# Side-chain replacements in a minibinder against a nucleotidase

An aspartate on a loop of the target nucleotidase stood out at this site, ringed by lysine, glutamine, arginine and tyrosine side chains from the starting binder. Elsewhere, the two helices of this 70-residue minibinder lay against a target helix bearing phenylalanine and leucine among acidic residues. All structures and outcomes described here, including any effect on binding, were predicted by computation and not measured.

Target sequence: MNLYNPLKIALDIDDTILDFWKAYKEKFPNSVDPISVTKNVRKLRKDREFWEDLEVLERPNFEPHIYSTKRINSKQFTINCLRKHNLPIKPIYQMYYQHGNKADMIRGRCDVLVDDSLINVVKAINSGLPALIIDRPHNQTDEPLFRIYSLDIDEIIFAYKLELETLGWN

Starting binder sequence: MTERERKKNFLKGLRKYLSDAQQQIKKQSAKFKKTKSKKLKKKIRYRLKMYKIMAKLVGEFVEELERELA

Predicted complex (target, then binder):
């Protein structure tokens, strides 16, 4: 990868680079409400094959500075899946509390969070961390978030600068 | 991929960004006219402010990149 990347990006994993939702729906086709997802993810906690066999949803054309995730499973499942797909191996900042703000773990380490979750992005922005939402069917909103449509470094750099200028952050 | 091809792909993405912001301005303007709640009107006014800034800034980049690729 020879693209210039001036940013320290904290990159989400599930439904950003790995297709959690496809694998989840195949296993639990009728349990798509948030409460059921939370319960069933807890049941999957030790299911090595489920997590390690996730397909790539979208391959970034950059290397993140870190991965930021709210997975409650073993980090080794994540590492093994990344290796299987020849994705960059980077430090994994794993938050075991679903209602937590990812900014609390990554502020000062990264310039920007890239995440598919509306809640994660909004919480990060509200606490002063630049955050971009990667466009997915489940995260459409009227709120003026800084949306990217691919895991492309040029698009991320643009959206990051747009966010700083629009919010008056600097 | 060539530098020109990367710029063309980037321009396509910028145009989509601009179009989405403009659609939100139209949508939120219509909601503002229909909404009675002062609290909701204040929220919509903030959304409009933000999308208008975004559309202006993205529109400027679109014009610049179109000139580069002309």
């Amino acid at each position: 990868m020879n693209l210039y990347n001036p940013l320290k990006i904290a990159l989400d994993i599930d439904d950003t680079i790995l297709d959690f939702w496809k694998a989840y729906k195949e296993k639990f086709p009728n349990s798509v409400d948030p409460i059921s997802v939370t319960k069933n993810v807890r049941k999957l906690r030790k299911d090595r094959e489920f997590w390690e066999d996730l397909e790539v949803l979208e391959r970034p054309n950059f290397e993140p500075h870190i991965y930021s995730t709210k997975r409650i499973n073993s980090k080794q499942f994540t590492i093994n899946c990344l290796r299987k797909h020849n994705l960059p191996i980077k430090p994994i900042y794993q938050m075991y509390y679903q209602h937590g703000n990812k900014a609390d773990m990554i502020r000062g380490r990264c310039d920007v969070l890239v995440d598919d979750s509306l809640i994660n992005v909004v919480k990060a922005i509200n606490s002063g961390l630049p955050a971009l939402i990667i466009d997915r069917p489940h995260n459409q909103t009227d709120e003026p978030l800084f949306r990217i449509y691919s895991l492309d470094i040029d698009e991320i750099i643009f959206a990051y600068k747009l966010e700083l200028e629009t919010l008056g952050w600097n | 991929m060539t530098e020109r091809e990367r710029k063309k792909n980037f321009l396509k993405g910028l145009r989509k960004y601009l179009s989405d912001a403009q659609q939100q301005i139209k949508k939120q303007s219509a909601k503002f006219k229909k909404t009675k709640s002062k609290k909701l009107k204040k929220k919509i006014r903030y959304r409009l402010k933000m999308y208008k800034i975004m559309a202006k800034l993205v529109g400027e980049f679109v014009e610049e990149l179109e000139r580069e690729l002309a």

Each trial was compared with the parent sequence, meaning the best design up to that point. Replacements were always made in the binder.

## Trial 1: F10L

F10L scored above the starting design and became the parent sequence. In the binder's first helix, phenylalanine had rested against target F158, whereas leucine only grazed D154, E155 and F158. Binder R6 also gained contact with target L3. The smaller side chain may have let this end of the helix settle more comfortably.

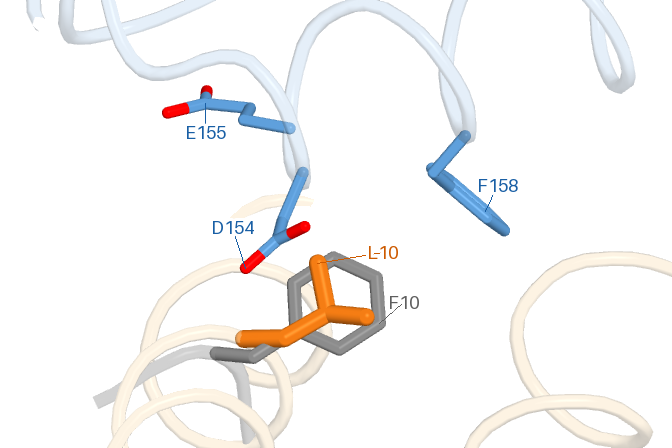
F10L beside target D154, E155 and F158, with the old side chain in gray, the new one in orange and target residues in blue. Only one of the repeated predictions is pictured each time, with dashes for its possible hydrogen bonds; the text goes by what most predictions agree on, which may be fewer bonds.

## Trial 2: V58W

V58W ranked far lower than the parent sequence and was dropped. Valine, in the second helix, had fitted against target F158 and L162; tryptophan kept L162 but exchanged F158 for F146. Binder L10, Y17 and F61 picked up contacts too, suggesting that the bulky ring had forced an already snug patch to rearrange.

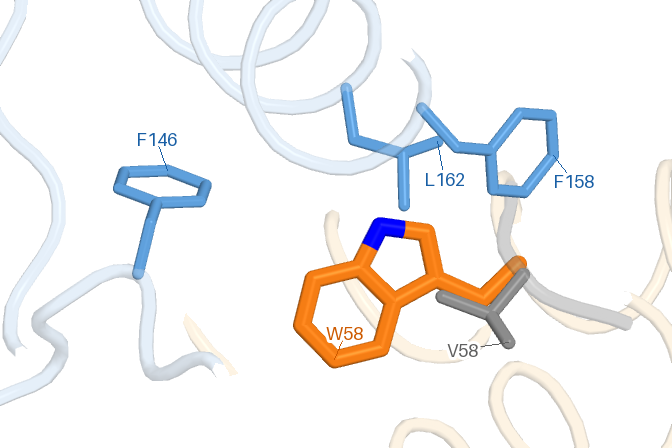
V58W with target F146, F158 and L162.

## Trial 3: K43R

K43R scored level with the parent sequence and was not kept. Lysine in the second helix had scarcely reached target E143. Arginine formed a salt bridge with it, and binder Y46 met target P144. Binder R47 already paired with E143, so another positive partner may have had little to add.

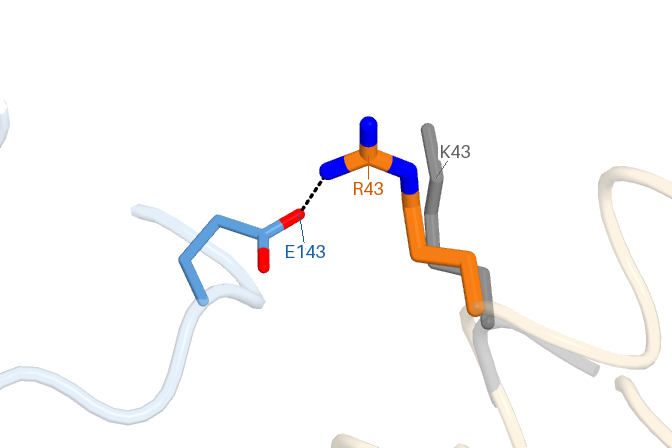
K43R with target E143.

## Trial 4: R6A

With R6A, the design scored far below the parent sequence, so arginine stayed. Near the start of the first helix, it had lain against target L3 and formed a salt bridge with D154. Alanine merely brushed D154. The size of the drop suggested that arginine's reach and positive charge anchored this end of the binder.

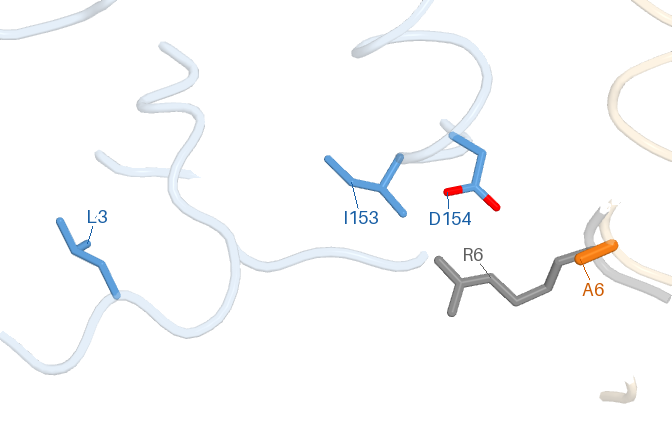
R6A with target L3, I153 and D154.

## Trial 5: R6E and L57Y

R6E and L57Y together ranked far lower, and both were discarded. Glutamate lost arginine's contacts with target L3 and D154, only skimming M1, and carried the same charge as D154. In the second helix, tyrosine retained leucine's contacts with target L162 and E165. Given the R6A result, losing arginine was the likelier cause, although L57Y was not tested alone.

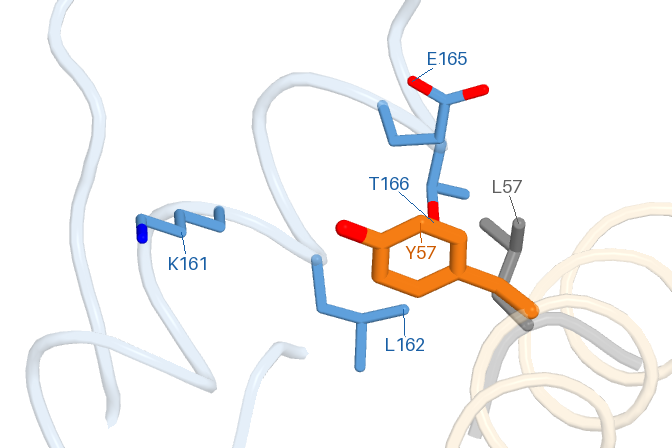
L57Y with target K161, L162, E165 and T166.

## Trial 6: L14M

L14M ranked higher and entered the parent sequence. Leucine in the first helix had leaned on target F158; methionine held that contact and extended to E155. Binder L10 also closed against target E155, and binder M50 against F146. The flexible, unbranched side chain probably followed this surface better while remaining hydrophobic enough for the aromatic ring.

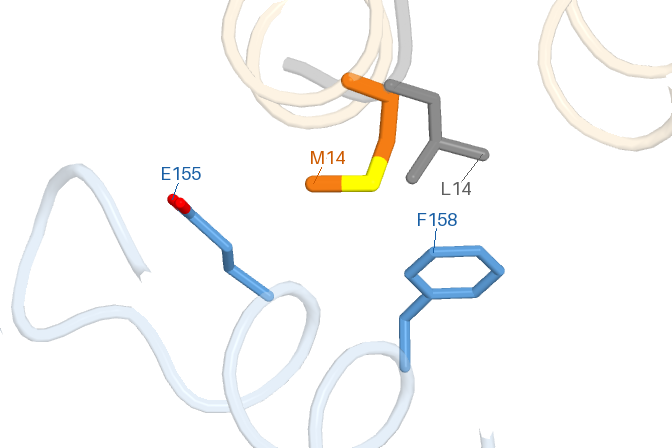
L14M with target E155 and F158.

## Trial 7: D20E

D20E left the ranking essentially unchanged, and aspartate was retained. Midway along the first helix, it had hydrogen-bonded to target Y149, which the longer glutamate hardly touched. Binder Y17 gained a hydrogen bond to the backbone of target R147, while the contacts added with L14M disappeared. These gains and losses may have offset one another.

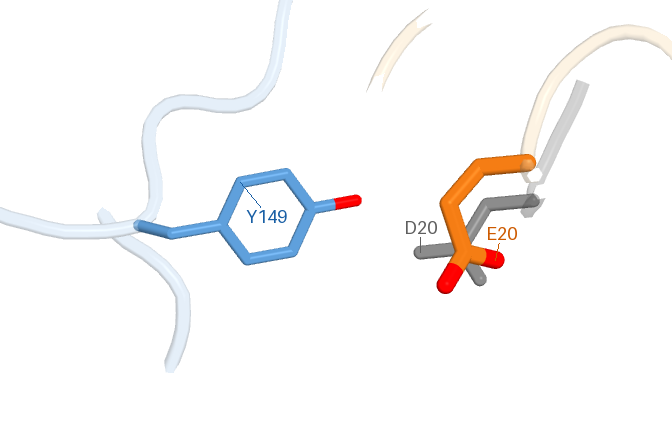
D20E with target Y149.

## Trial 8: G13H and K16R

The pair G13H and K16R scored above the parent sequence, and both were carried forward. In the first helix, glycine had made only faint contact with target Y149. Histidine nestled against Y149 and E155 and hydrogen-bonded to the latter. Arginine preserved lysine's contact with Y149 and added a salt bridge to target D135.

Both offered plausible partners for acidic groups, and replacing glycine may also have steadied the helix. Their separate contributions remained unknown.

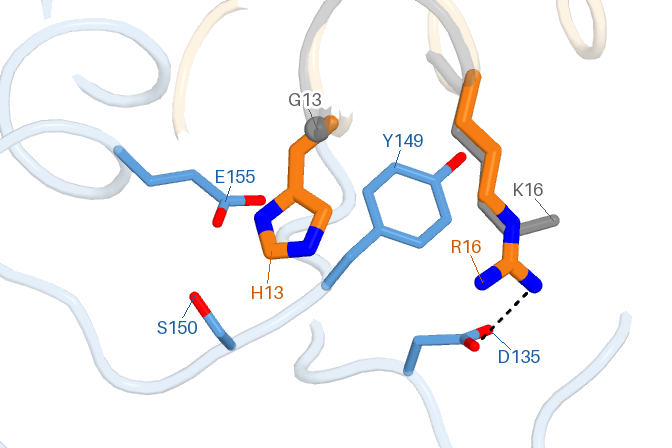
G13H and K16R with target D135, Y149, S150 and E155.

## Trial 9: R47L and Y51K

Combining R47L with Y51K ranked the design lower, and neither was adopted. In the second helix, arginine had lain against target D142 and formed a salt bridge with E143. Tyrosine had covered D142 and P144 and hydrogen-bonded to the backbone of D142 and E143. Both new side chains contacted only P144, and binder Q28 and K31 lost their polar links to D142. The hold on this acidic loop appeared to loosen, though neither replacement could be singled out.

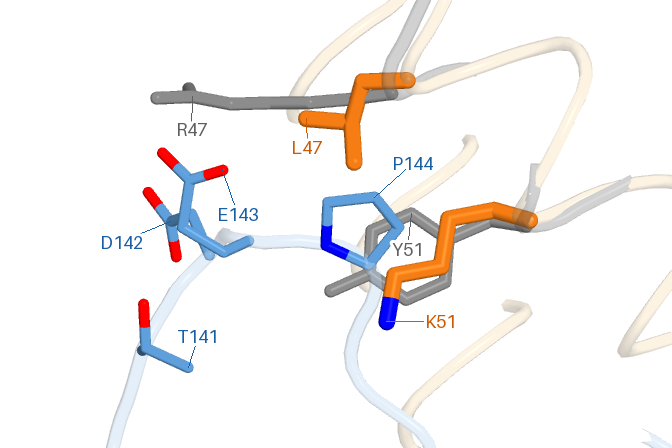
R47L and Y51K with target T141, D142, E143 and P144.

## Trial 10: R6I and I53Y

R6I with I53Y scored far below the parent sequence, which was kept. Isoleucine at position 6 lost the contact with target L3 and the salt bridge to D154, and binder L10 slipped off D154 and E155. Tyrosine at position 53, in the second helix, met target T166 as isoleucine had. The result fitted a need for arginine at position 6, without excluding a cost from I53Y.

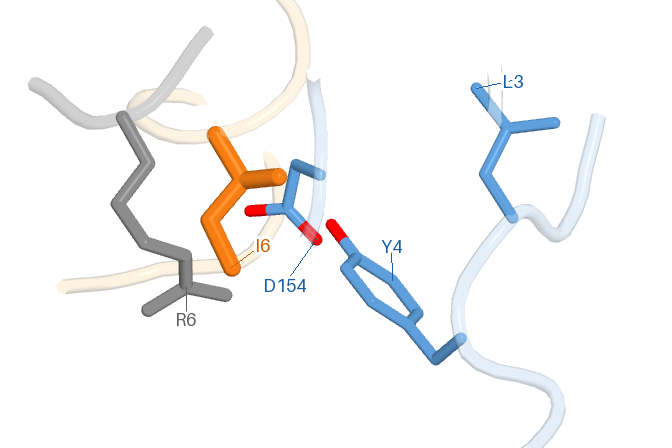
R6I with target L3, Y4 and D154.

## Trial 11: K43M and Y46W

K43M and Y46W ranked alongside the parent sequence and were set aside. Methionine gave up lysine's slight contact with target E143. Tryptophan settled against target P144, where tyrosine had only skirted P144 and L167, while binder R47 lost its contact with target D142. These second-helix positions seemed peripheral, although opposing effects could have cancelled.

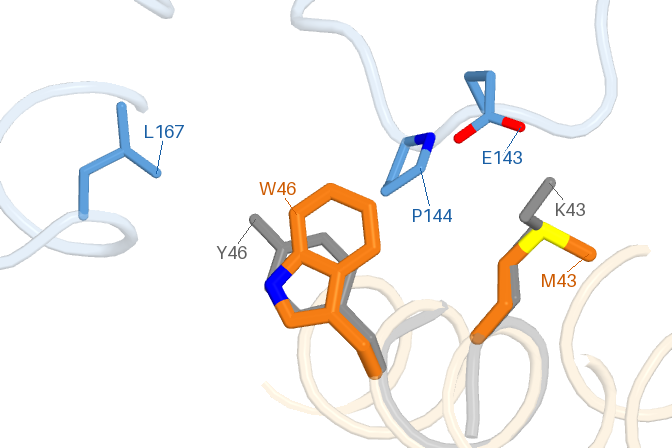
K43M and Y46W with target E143, P144 and L167.

## Trial 12: F61K

F61K scored about the same as the parent sequence, so phenylalanine remained. Late in the second helix, both side chains rested against target F158, though binder M14 lost contact with target E155 after the change. Lysine's long hydrocarbon stem probably supplied enough nonpolar surface to stand in for the ring.

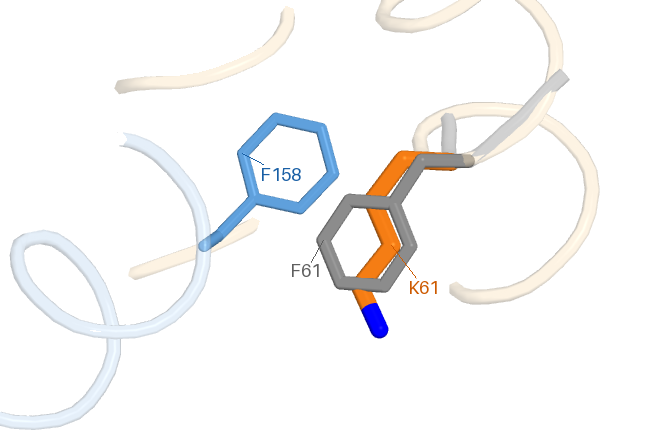
F61K with target F158.

## Trial 13: L10A

L10A ranked lower and was not taken forward. Leucine had by now been lying against target D154 and E155, whereas alanine made no lasting contact. Binder H13 lost its hydrogen bond to target E155 and its contact with Y149, and new hydrogen bonds from binder Y17 evidently did not compensate. Together with the first trial, this suggested a space best filled by a medium-sized side chain.

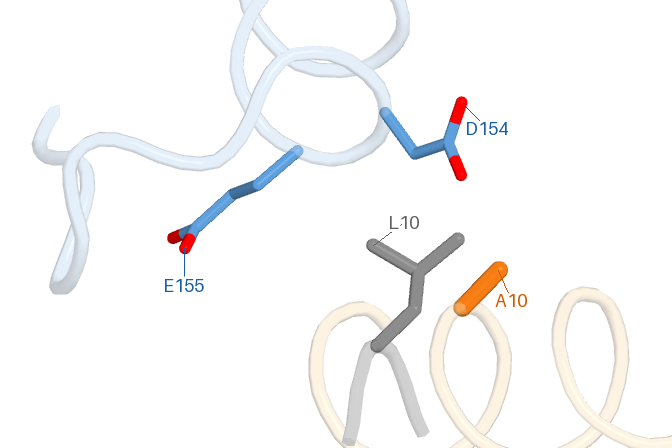
L10A with target D154 and E155.

## Trial 14: Y51F

Y51F made no appreciable difference to the ranking, and the parent sequence kept tyrosine. Phenylalanine still covered target D142 and P144, but without the hydroxyl it could not hydrogen-bond to the loop backbone. Binder Q28 also lost its hydrogen bond to D142. The ring therefore appeared to matter more than these polar links.

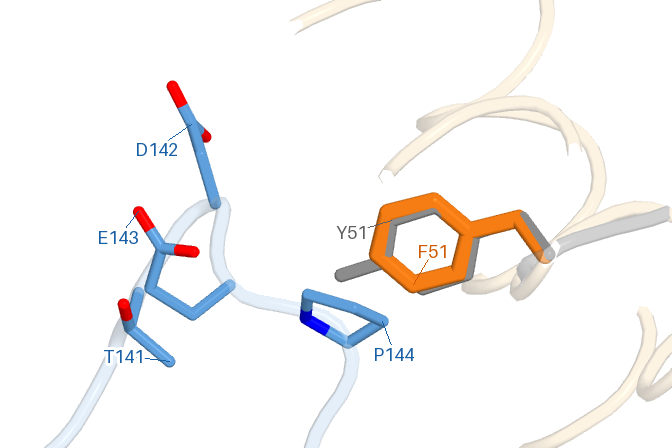
Y51F with target T141, D142, E143 and P144.

## Trial 15: L57A

The L57A design scored on a par with the parent sequence and was not retained. Leucine had lain across target L162 and E165; alanine made only glancing contact with F158 and L162, and binder V58 lost L162. The contacts did not explain why this reduced packing carried no clear cost.

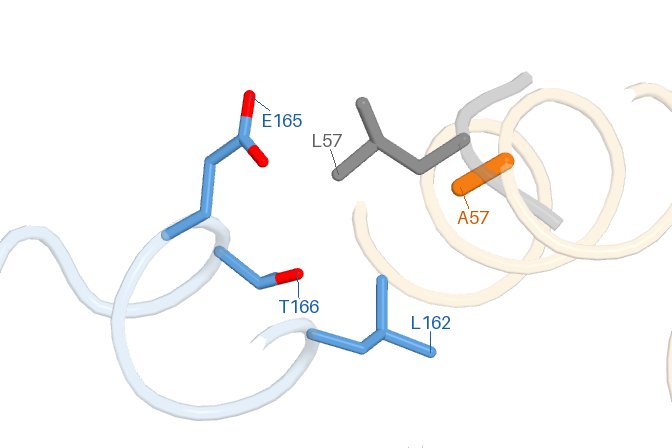
L57A with target L162, E165 and T166.

## Trial 16: M14S and F61K

M14S combined with F61K ranked far lower, and both were dropped. Methionine had spanned target E155 and F158, but the small, polar serine scarcely reached F158. Binder L10 and H13 lost interactions with E155 as well. Lysine at position 61 still met F158. Because F61K alone had been neutral in the same parent sequence, the loss pointed to M14S, probably through reduced hydrophobic cover of F158.

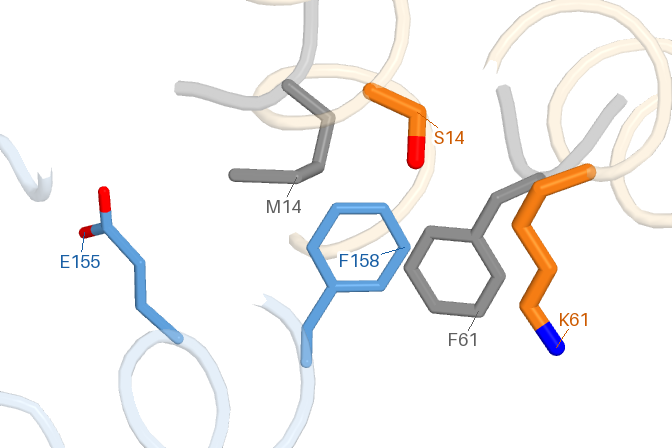
M14S and F61K with target E155 and F158.

## Trial 17: L57F

L57F ranked neither clearly higher nor lower, so leucine stayed. Phenylalanine contacted the same target residues, L162 and E165, while binder Q28 and R47 lost interactions with target D142. With both alanine and phenylalanine tolerated, position 57 seemed to place little demand on side-chain size.

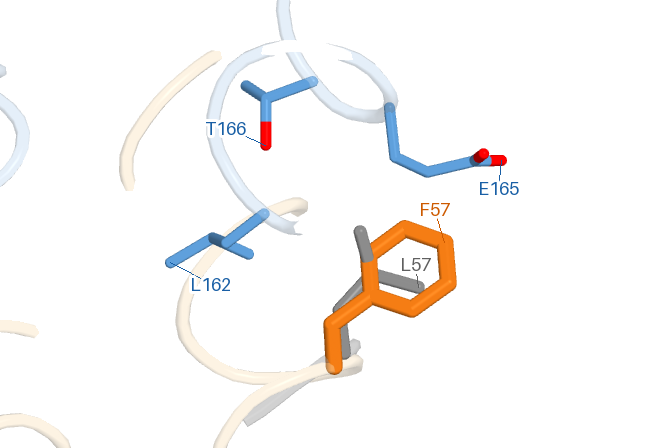
L57F with target L162, E165 and T166.

## Trial 18: R47K

R47K scored much like the parent sequence and was not adopted. Lysine maintained the salt bridge with target E143 and rested against P144 instead of D142. Binder Q28 and Y51 also lost interactions with D142. Either basic side chain seemed adequate here, presumably because each could pair with E143.

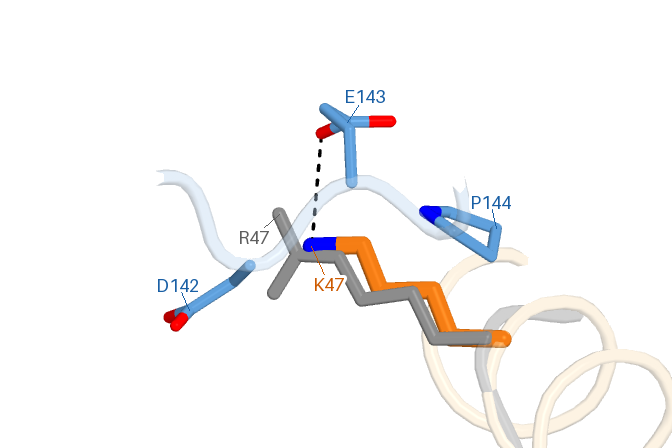
R47K with target D142, E143 and P144.

## Trial 19: Q28A and M54F

Q28A and M54F scored far below the parent sequence and were discarded. Alanine removed the first-helix glutamine's hydrogen bond to target D142, and binder K31 lost its salt bridge there. In the second helix, phenylalanine kept methionine's contacts with target P144 and F146 and added L162 and T166, but binder M50 lost F146 and L167.

The Q28 hydrogen bond had vanished in other trials without penalty, which made crowding by the rigid ring a plausible cause. Neither replacement was tested alone, however.

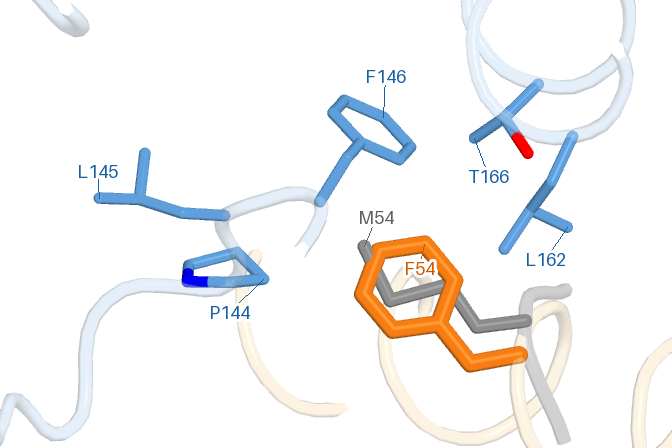
M54F with target P144, L145, F146, L162 and T166.

## The final design

The best design was the parent sequence established in trial 8, carrying F10L, G13H, L14M and K16R, all in the first helix. It ranked far higher than the starting design, and its interface was predicted with confidence.

Final binder sequence: MTERERKKNLLKHMRRYLSDAQQQIKKQSAKFKKTKSKKLKKKIRYRLKMYKIMAKLVGEFVEELERELA

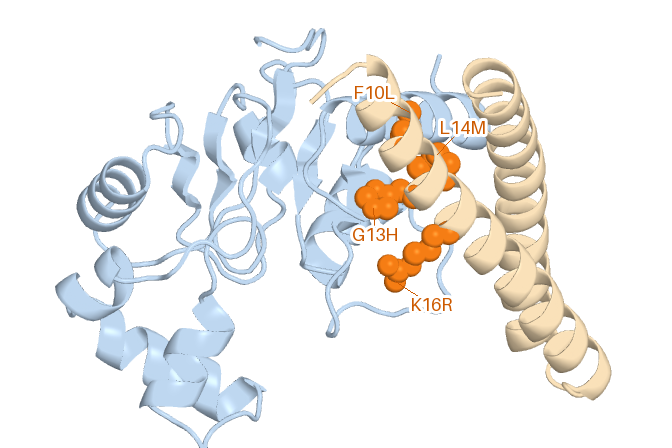
The whole final complex, with the target in pale blue, the binder in pale orange and side chains that differ from the start as orange spheres.

## What the predictions favored against this target

Along the binder's first helix, the predictions favored arginine at position 6, reaching target L3 and D154; every design lacking it ranked far lower. Position 10 suited leucine better than phenylalanine or alanine, and position 14 suited a flexible hydrophobic methionine across target E155 and F158. H13 and R16 were favored as a pair, engaging target Y149, E155 and D135.

At the target's D142–P144 loop, the models supported a basic side chain at binder position 47 and an aromatic ring at 51, with binder Q24, K27, Q28 and K31 supplying polar partners for D142. Binder M50, M54 and V58 covered the largely hydrophobic surface around target F146, F158 and L162. Binder positions 20, 43, 46, 57 and 61 tolerated some variation without clear gain.

The predictions argued against removing R6, shrinking positions 10 or 14, replacing the charge at 47 and the ring at 51 together, and placing a bulky aromatic at 58 or, less certainly, 54.